The target is human Toll-like receptor 5 (TLR5): YKYDAYLCFSSKDFTWVQNALLKHLDTQYSDQNRFNLCFEERDFVPGENRIANIQDAIWNSRKIVCLVSRHFLRDGWCLEAFSYAQGRCLSDLNSALIMVVVGSLSQYQLMKHQSIRGFVQKQQYLRWPEDLQDVGWFLHKLSQQI

The starting nanobody, numbered sequentially rather than by an antibody scheme: EVQLVESGGGLVQPGGSLRLSCAASGFTFSDYAMGWFRQAPGQEREFVALISWSGGSTDYSDSAKGRFTISRDNAKNTVYLQMNSLKPEDTGVYFCAAVEYIYTSPSDYDYWGQGTQVTVSS

Folding the sequences together gives this model.
Amino acid sequence: YKYDAYLCFSSKDFTWVQNALLKHLDTQYSDQNRFNLCFEERDFVPGENRIANIQDAIWNSRKIVCLVSRHFLRDGWCLEAFSYAQGRCLSDLNSALIMVVVGSLSQYQLMKHQSIRGFVQKQQYLRWPEDLQDVGWFLHKLSQQI
Amino acid sequence: EVQLVESGGGLVQPGGSLRLSCAASGFTFSDYAMGWFRQAPGQEREFVALISWSGGSTDYSDSAKGRFTISRDNAKNTVYLQMNSLKPEDTGVYFCAAVEYIYTSPSDYDYWGQGTQVTVSS
């Protein structure tokens, strides 16, 4: 694989993703970080078809991390990417898709979205903590799953 | 239109108390974590306190711990900062701010108030 993980998120979440995740996980942000990550704002080919970039990112990455926020759930491309990544996971014995819930989204609110319902029903997701003191533990947990 | 309106600032003697309020409108208040920041002249905004969207978790800067208490009333769309044992170094403009996800960086906050002046001097 070209990448350890593809981070799939809404462009509206980019500032948070950069400050909370990329600065701590991505090797291009620090040589002390562990992972070679892929994300749209840096790694997609300008002028190329967006679907093709998403599909290439999914096939070229060992893991797919979907950062499910309210913005993610309102973005048809993010939901398409989630569904496509699920298809790859079903063809592999290893779980490649990591779902992370971000923000004040209840299980009831998540269950309204067919694309993610299977993960939500099985509680197969991590949740960005409500308590700031738990952020370090969360980053460790996410790193173990990547 | 999103609005965050701070009130309750003023002039107070050292050792005194103030209670700041921030009234929110134009967004779903219970979906947002709320923070207080302060800024002295010629300095960057600094984190003071944070409360989660449910009110179940709070965090404070080292300078605020033990003296300040953040709280919220989701029925009134209002966040509060109770400031006790005030010191001259607490002087500055206090801003309330809203963010969807827990973090302390000012660049992550979606909405900001205009600020209210707090002056601690004899």
């Amino acid at each position: 694989y070209k990448y350890d993980a593809y981070l799939c998120f809404s462009s509206k979440d980019f500032t948070w993703v950069q400050n909370a995740l990329l600065k701590h996980l991505d090797t291009q942000y620090s040589d002390q970080n562990r992972f070679n990550l892929c994300f749209e704002e840096r790694d997609f080919v300008p002028g190329e078809n967006r679907i093709a970039n998403i599909q290439d990112a999914i096939w070229n990455s060992r893991k797919i991390v979907c950062l499910v926020s309210r913005h993610f759930l309102r973005d048809g491309w993010c939901l398409e990417a989630f569904s496509y990544a699920q298809g790859r996971c079903l063809s592999d014995l290893n779980s490649a898709l990591i779902m992370v819930v971000v923000g004040s989204l209840s299980q009831y609110q998540l269950m309204k979205h067919q694309s993610i319902r299977g993960f939500v029903q099985k509680q197969q997701y991590l949740r960005w903590p409500e308590d700031l003191q738990d952020v370090g533990w969360f980053l460790h947990k996410l790193s173990q799953q990547i | 239109e999103v609005q965050l309106v701070e009130s309750g600032g003023g002039l107070v003697q050292p050792g005194g108390s103030l209670r700041l309020s921030c009234a929110a409108s134009g967004f779903t208040f219970s979906d947002y974590a709320m923070g207080w920041f302060r800024q002295a002249p010629g300095q960057e905004r600094e984190f003071v306190a944070l409360i989660s969207w449910s009110g179940g978790s709070t965090d404070y800067s080292d300078s605020a711990k033990g003296r300040f208490t953040i709280s919220r009333d989701n029925a009134k769309n209002t966040v509060y900062l109770q400031m006790n044992s005030l010191k001259p170094e607490d002087t500055g403009v206090y801003f309330c701010a809203a963010v969807e996800y827990i973090y302390t960086s000012p660049s992550d906050y979606d909405y900001w108030g205009q600020g209210t002046q707090v002056t601690v001097s004899s």

Every structure and binding outcome described here was computed, and none was measured in an experiment.

## Candidate 1: D31T/S57Y/I102F/S107H

With D31T/S57Y/I102F/S107H, predicted affinity fell sharply from the starting design, which remained the parent. In that parent, binder D31 formed a salt bridge with target R70 and hydrogen bonds with target S104. Binder S57 lay against target D131, and S107 hydrogen-bonded to target N19. Binder I102 made a backbone hydrogen bond to target W128 while resting on E130 and L132.

The candidate could not be placed reliably, so its contacts are unknown. Losing the salt bridge or crowding the interface with aromatic rings could each have contributed.

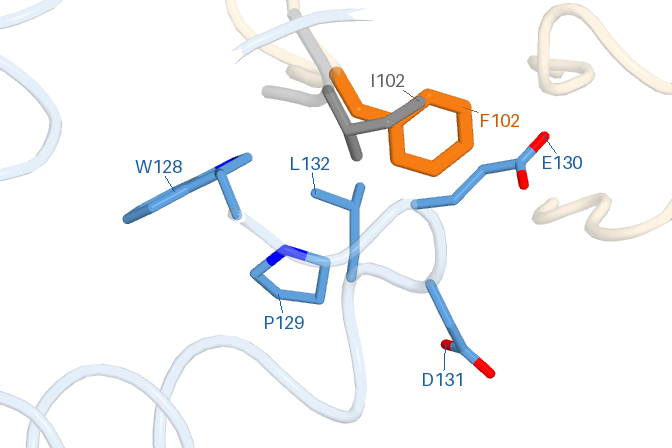
I102F near target W128, E130 and L132, with the old side chain gray, the new one orange and target residues blue. Dashes in these pictures mark polar contacts in a single prediction; some don't hold up in repeat predictions, and the text doesn't count them.

## Candidate 2: T104L/D108E

The CDR3 edits T104L/D108E lowered predicted affinity slightly and were dropped. Leucine leaned on target L132 as threonine had, and the longer glutamate kept the hydrogen bond to target N19 while adding some packing. Elsewhere, binder D31 lost its backbone hydrogen bond to target S104. The extra bulk apparently offered little.

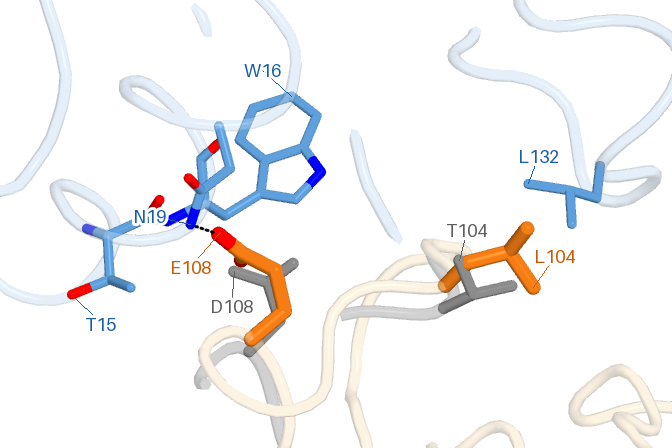
T104L/D108E beside target T15, W16, N19 and L132.

## Candidate 3: T104D/P106S/S107G/D108Q

T104D/P106S/S107G/D108Q produced a large rise in predicted affinity and became the parent. Yet the edited residues touched the target less. Binder D104 only grazed target L132, positions 107 and 108 gave up their hydrogen bonds to target N19, and position 106 still had no lasting partner.

Other contacts rearranged: binder L50 replaced D59 against target L132, and binder Y103 gained a hydrogen bond to target N19, while binder D31 and W53 each lost some contact. These exchanges do not readily explain the gain. Removing a proline and adding a glycine may have let CDR3 settle differently, but no edit was isolated.

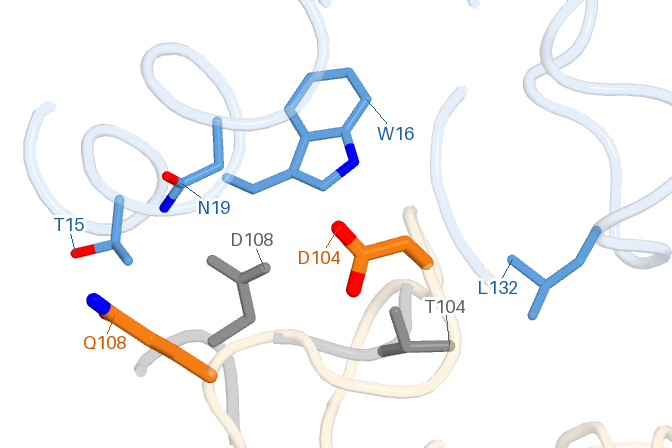
T104D/D108Q with target T15, W16, N19 and L132.

## Candidate 4: S54T/Q108T

After S54T/Q108T, predicted affinity fell, and the parent stayed. In CDR2, T54 preserved serine's hydrogen bonds to target E130 and added packing there. Binder T108 sat against target T15, which glutamine had only brushed. The contacts leave the fall unexplained, although threonine's branched side chain might constrain either loop.

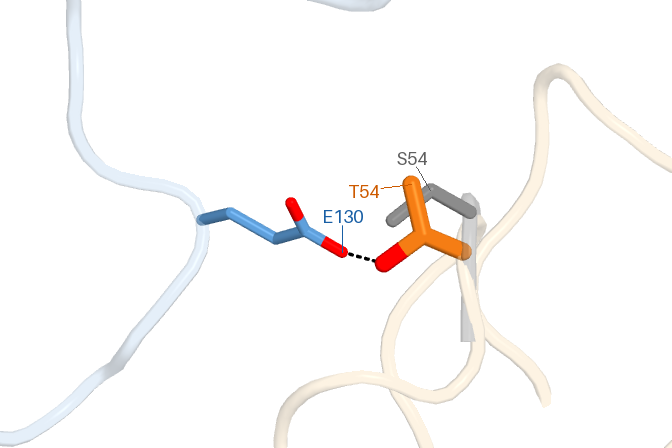
S54T next to target E130.

## Candidate 5: A33H

The single edit A33H raised predicted affinity and was carried forward. Alanine at this CDR1 position had made no stable contact, whereas histidine reached target E130. Binder Y101 also gained packing against target D13 and S69, and binder D31 traded packing on target R70 for its backbone hydrogen bond to target S104. Binder E100 lost a hydrogen bond to target H71 but escaped the like charge of target D13. The ring plausibly filled unused space and helped seat the neighbouring loops.

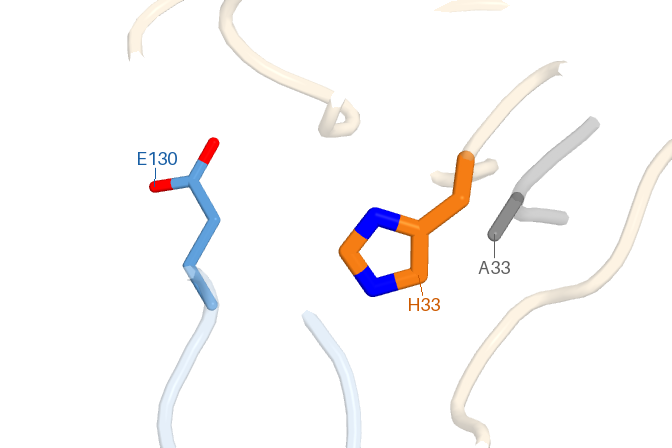
A33H beside target E130.

## Candidate 6: Y103F

Y103F brought a slight fall in predicted affinity and was not kept. The CDR3 tyrosine had rested on target N19 and A20. Phenylalanine retained both and also reached target H24, W128 and V135, while binder D31 lost its backbone hydrogen bond to target S104. Since only a hydroxyl was removed, that group may help position the ring beside polar N19, outweighing the broader packing.

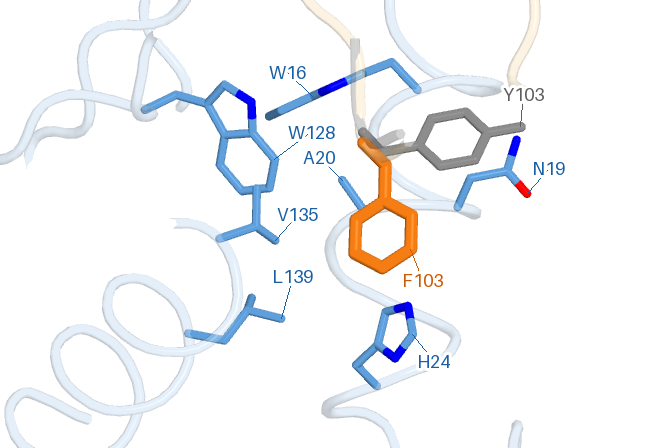
Y103F among target W16, N19, A20, H24, W128, V135 and L139.

## Candidate 7: H33A/Y103F/Q108T

Combining H33A/Y103F/Q108T sent predicted affinity far below the parent's, so none of the edits was retained. Returning to alanine removed position 33's contact with target E130. Binder Y101 left target S69, and binder E100 again approached the negatively charged target D13. Binder F103 added contact with target W16, while T108 only skimmed target T15 and N19. Undoing candidate 5 probably accounted for part of the fall, with the other edits perhaps compounding it.

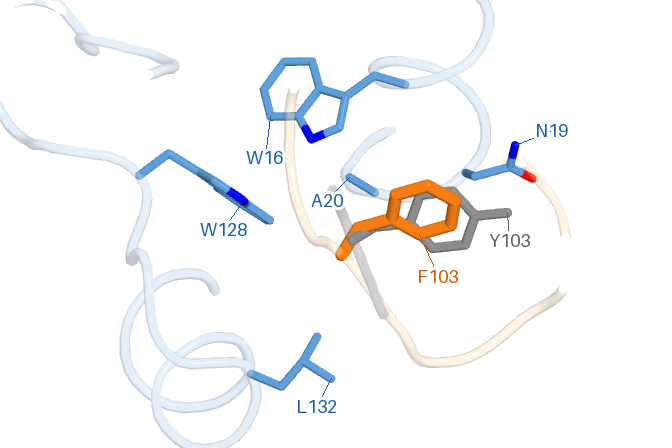
Y103F with target W16, N19, A20, W128 and L132.

## Candidate 8: H33A/S105L/Q108T

Under H33A/S105L/Q108T, predicted affinity fell, leaving the parent in place. Binder L105 settled against target L132, which serine had scarcely reached, and T108 stayed marginal at target T15. Once more, position 33 lost target E130 and binder Y101 lost target S69. The new hydrophobic contact apparently could not compensate for the missing ring.

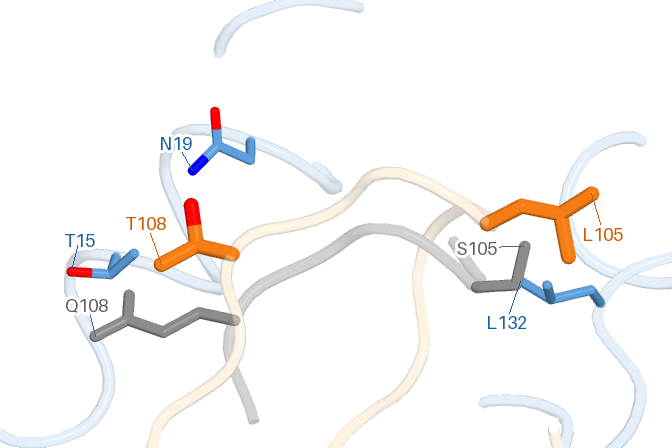
S105L/Q108T near target T15, N19 and L132.

## Candidate 9: H33Y/I102L/S106E

H33Y/I102L/S106E lifted predicted affinity slightly, making this the new parent. Binder Y33 kept histidine's packing against target E130, added a hydrogen bond to its backbone and extended to target L132. Binder L102 preserved isoleucine's backbone hydrogen bond to target W128 and its contact with L132. Binder E106, like serine, found no steady partner.

In exchange, binder L50 left target L132, and D31 lost its backbone hydrogen bond to target S104. Tyrosine's longer reach is a plausible source of the gain, but the edits were not separated.

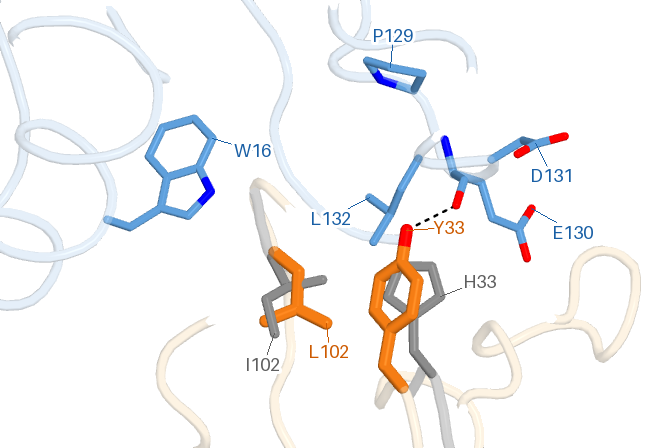
H33Y/I102L with target W16, P129, E130, D131 and L132.

## Candidate 10: D59L/S105A/Q108E

D59L/S105A/Q108E left predicted affinity about level, and the parent stood. In CDR2, L59 reached target L132 and Q133, where the parent's aspartate had no regular contact. Binder E108 pressed more fully against target T15, and A105 remained at the edge of target L132. These added contacts, seemingly peripheral, brought no net benefit.

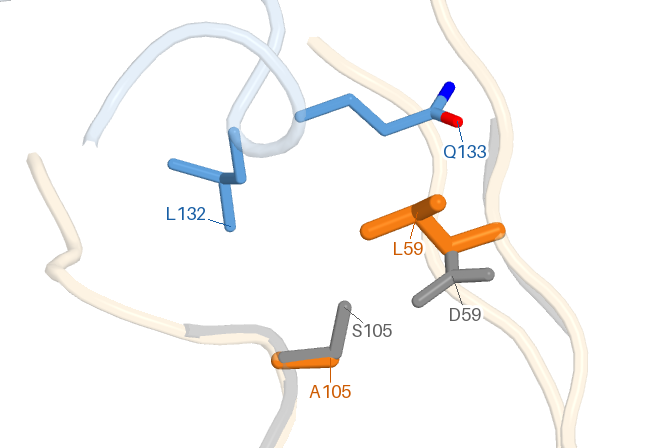
D59L/S105A beside target L132 and Q133.

## Candidate 11: W53D/Y103H

With W53D/Y103H, predicted affinity dropped, and both edits were discarded. Binder W53 had covered target G103, S104 and E130, whereas aspartate offered only a hydrogen bond to S104. Binder H103 still met target N19 and A20 and added W16.

The whole nanobody shifted. Its D31 and S52 lost hydrogen bonds to target S104 and E130, respectively, and its D59 came near the like charge of target D131. Replacing a broad ring with an acid beside acidic E130 was a likely cause, though histidine may have contributed.

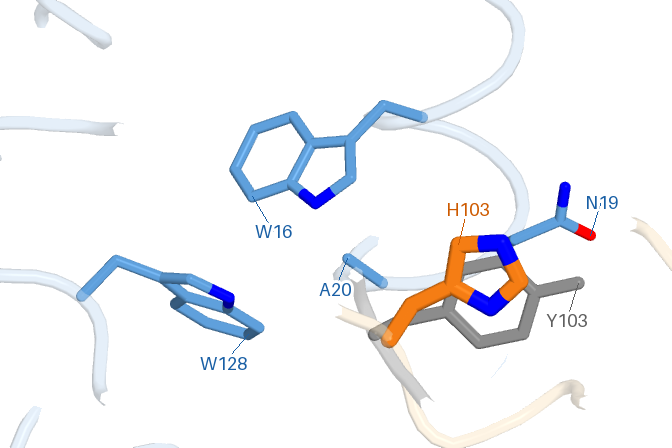
Y103H among target W16, N19, A20 and W128.

## Candidate 12: S105A

S105A alone made no appreciable difference to predicted affinity and was not adopted. Both serine and alanine merely grazed target L132, suggesting that the hydroxyl was dispensable. Binder Y33 gained a hydrogen bond to the backbone of target P129, and binder L50 returned to target L132, without evident benefit.

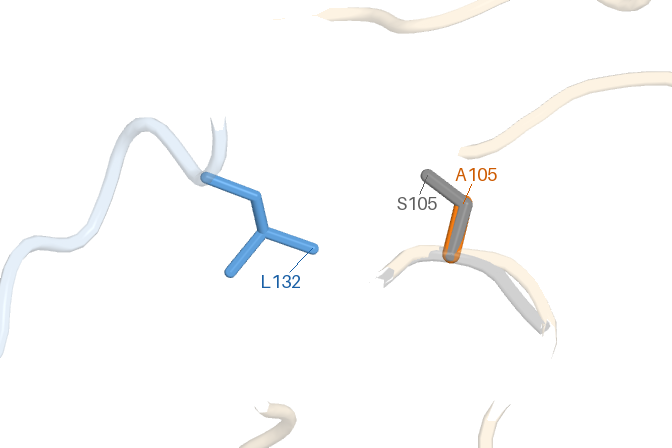
S105A next to target L132.

## Candidate 13: D59L/G107Q/Q108E

For D59L/G107Q/Q108E, predicted affinity held roughly steady, so the parent was retained. Binder L59 brushed target L132, while Q107 and E108 made no lasting contact. Binder Y101 exchanged its contacts with target D13 for packing against target H71 and a hydrogen bond to the R70 backbone. Binder L102 gained a backbone hydrogen bond to target W16, and Y33 lost target L132. These changes may have cancelled out.

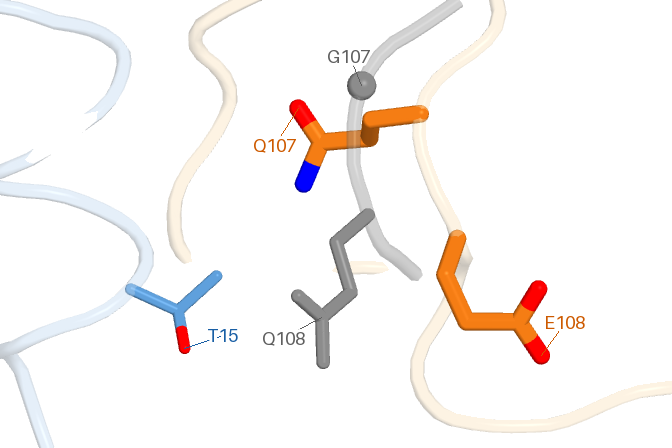
G107Q/Q108E near target T15.

## Candidate 14: D59L/G107Q

D59L/G107Q left predicted affinity essentially unchanged and was not carried forward. Binder L59 lightly touched target L132 and Q133, and Q107 was as unengaged as glycine had been. Binder Y33, Y101 and L102 rearranged as in candidate 13, suggesting that Q108E had mattered little there.

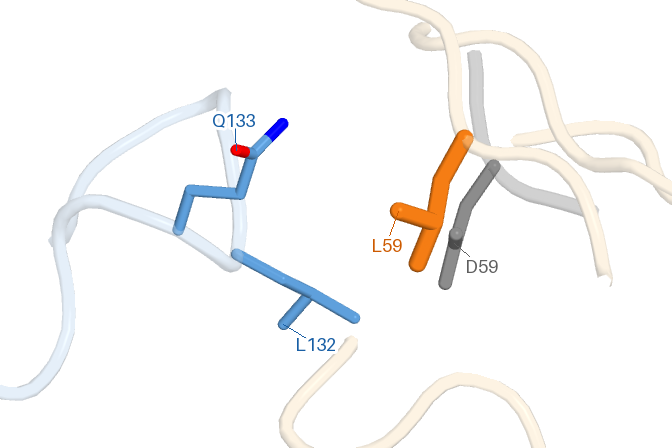
D59L beside target L132 and Q133.

## The final design and what TLR5 favors

Candidate 9 was the best overall. It differed from the start by A33Y/I102L/T104D/P106E/S107G/D108Q, with far higher predicted affinity and a confidently modelled interface.

Its sequence: EVQLVESGGGLVQPGGSLRLSCAASGFTFSDYYMGWFRQAPGQEREFVALISWSGGSTDYSDSAKGRFTISRDNAKNTVYLQMNSLKPEDTGVYFCAAVEYLYDSEGQYDYWGQGTQVTVSS

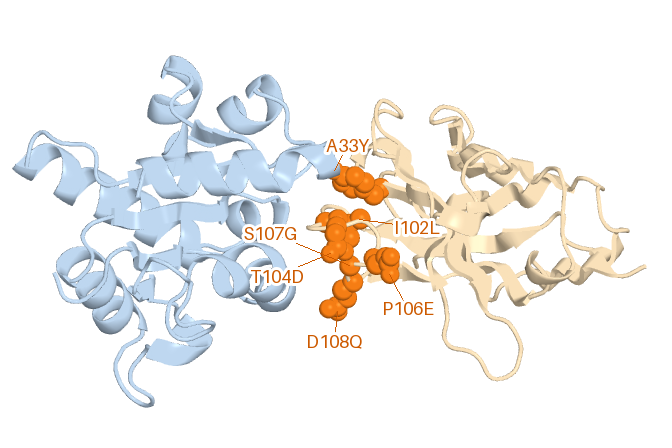
The final complex, with TLR5 pale blue, the nanobody pale orange and side chains that differ from the start as orange spheres.

Around target E130, the predictions favor rings and small hydrogen-bonding groups: histidine or tyrosine at binder position 33, tryptophan at 53, and serines at 52 and 54. Target R70 is met by the binder's acids, D31 and E100, which both formed salt bridges with it in the final model.

In CDR3, the favored design keeps Y101 against target D13, W16, S69, V102 and G103, although that tyrosine was never varied. It places an aliphatic residue at 102 against target L132, with a backbone hydrogen bond to W128, and tyrosine at 103 over target N19 and A20. The largest predicted gain came from editing binder positions 104 and 106–108 together, even though their direct contacts diminished.

The predictions argue against alanine at 33 and, mildly, phenylalanine at 103. Aspartate at 53, threonine at 54 or 108, and the edits of candidate 1 also warrant caution, though they were seen only in combinations. Extra hydrophobic contact from positions 59 and 105 showed no predicted benefit in the combinations tried.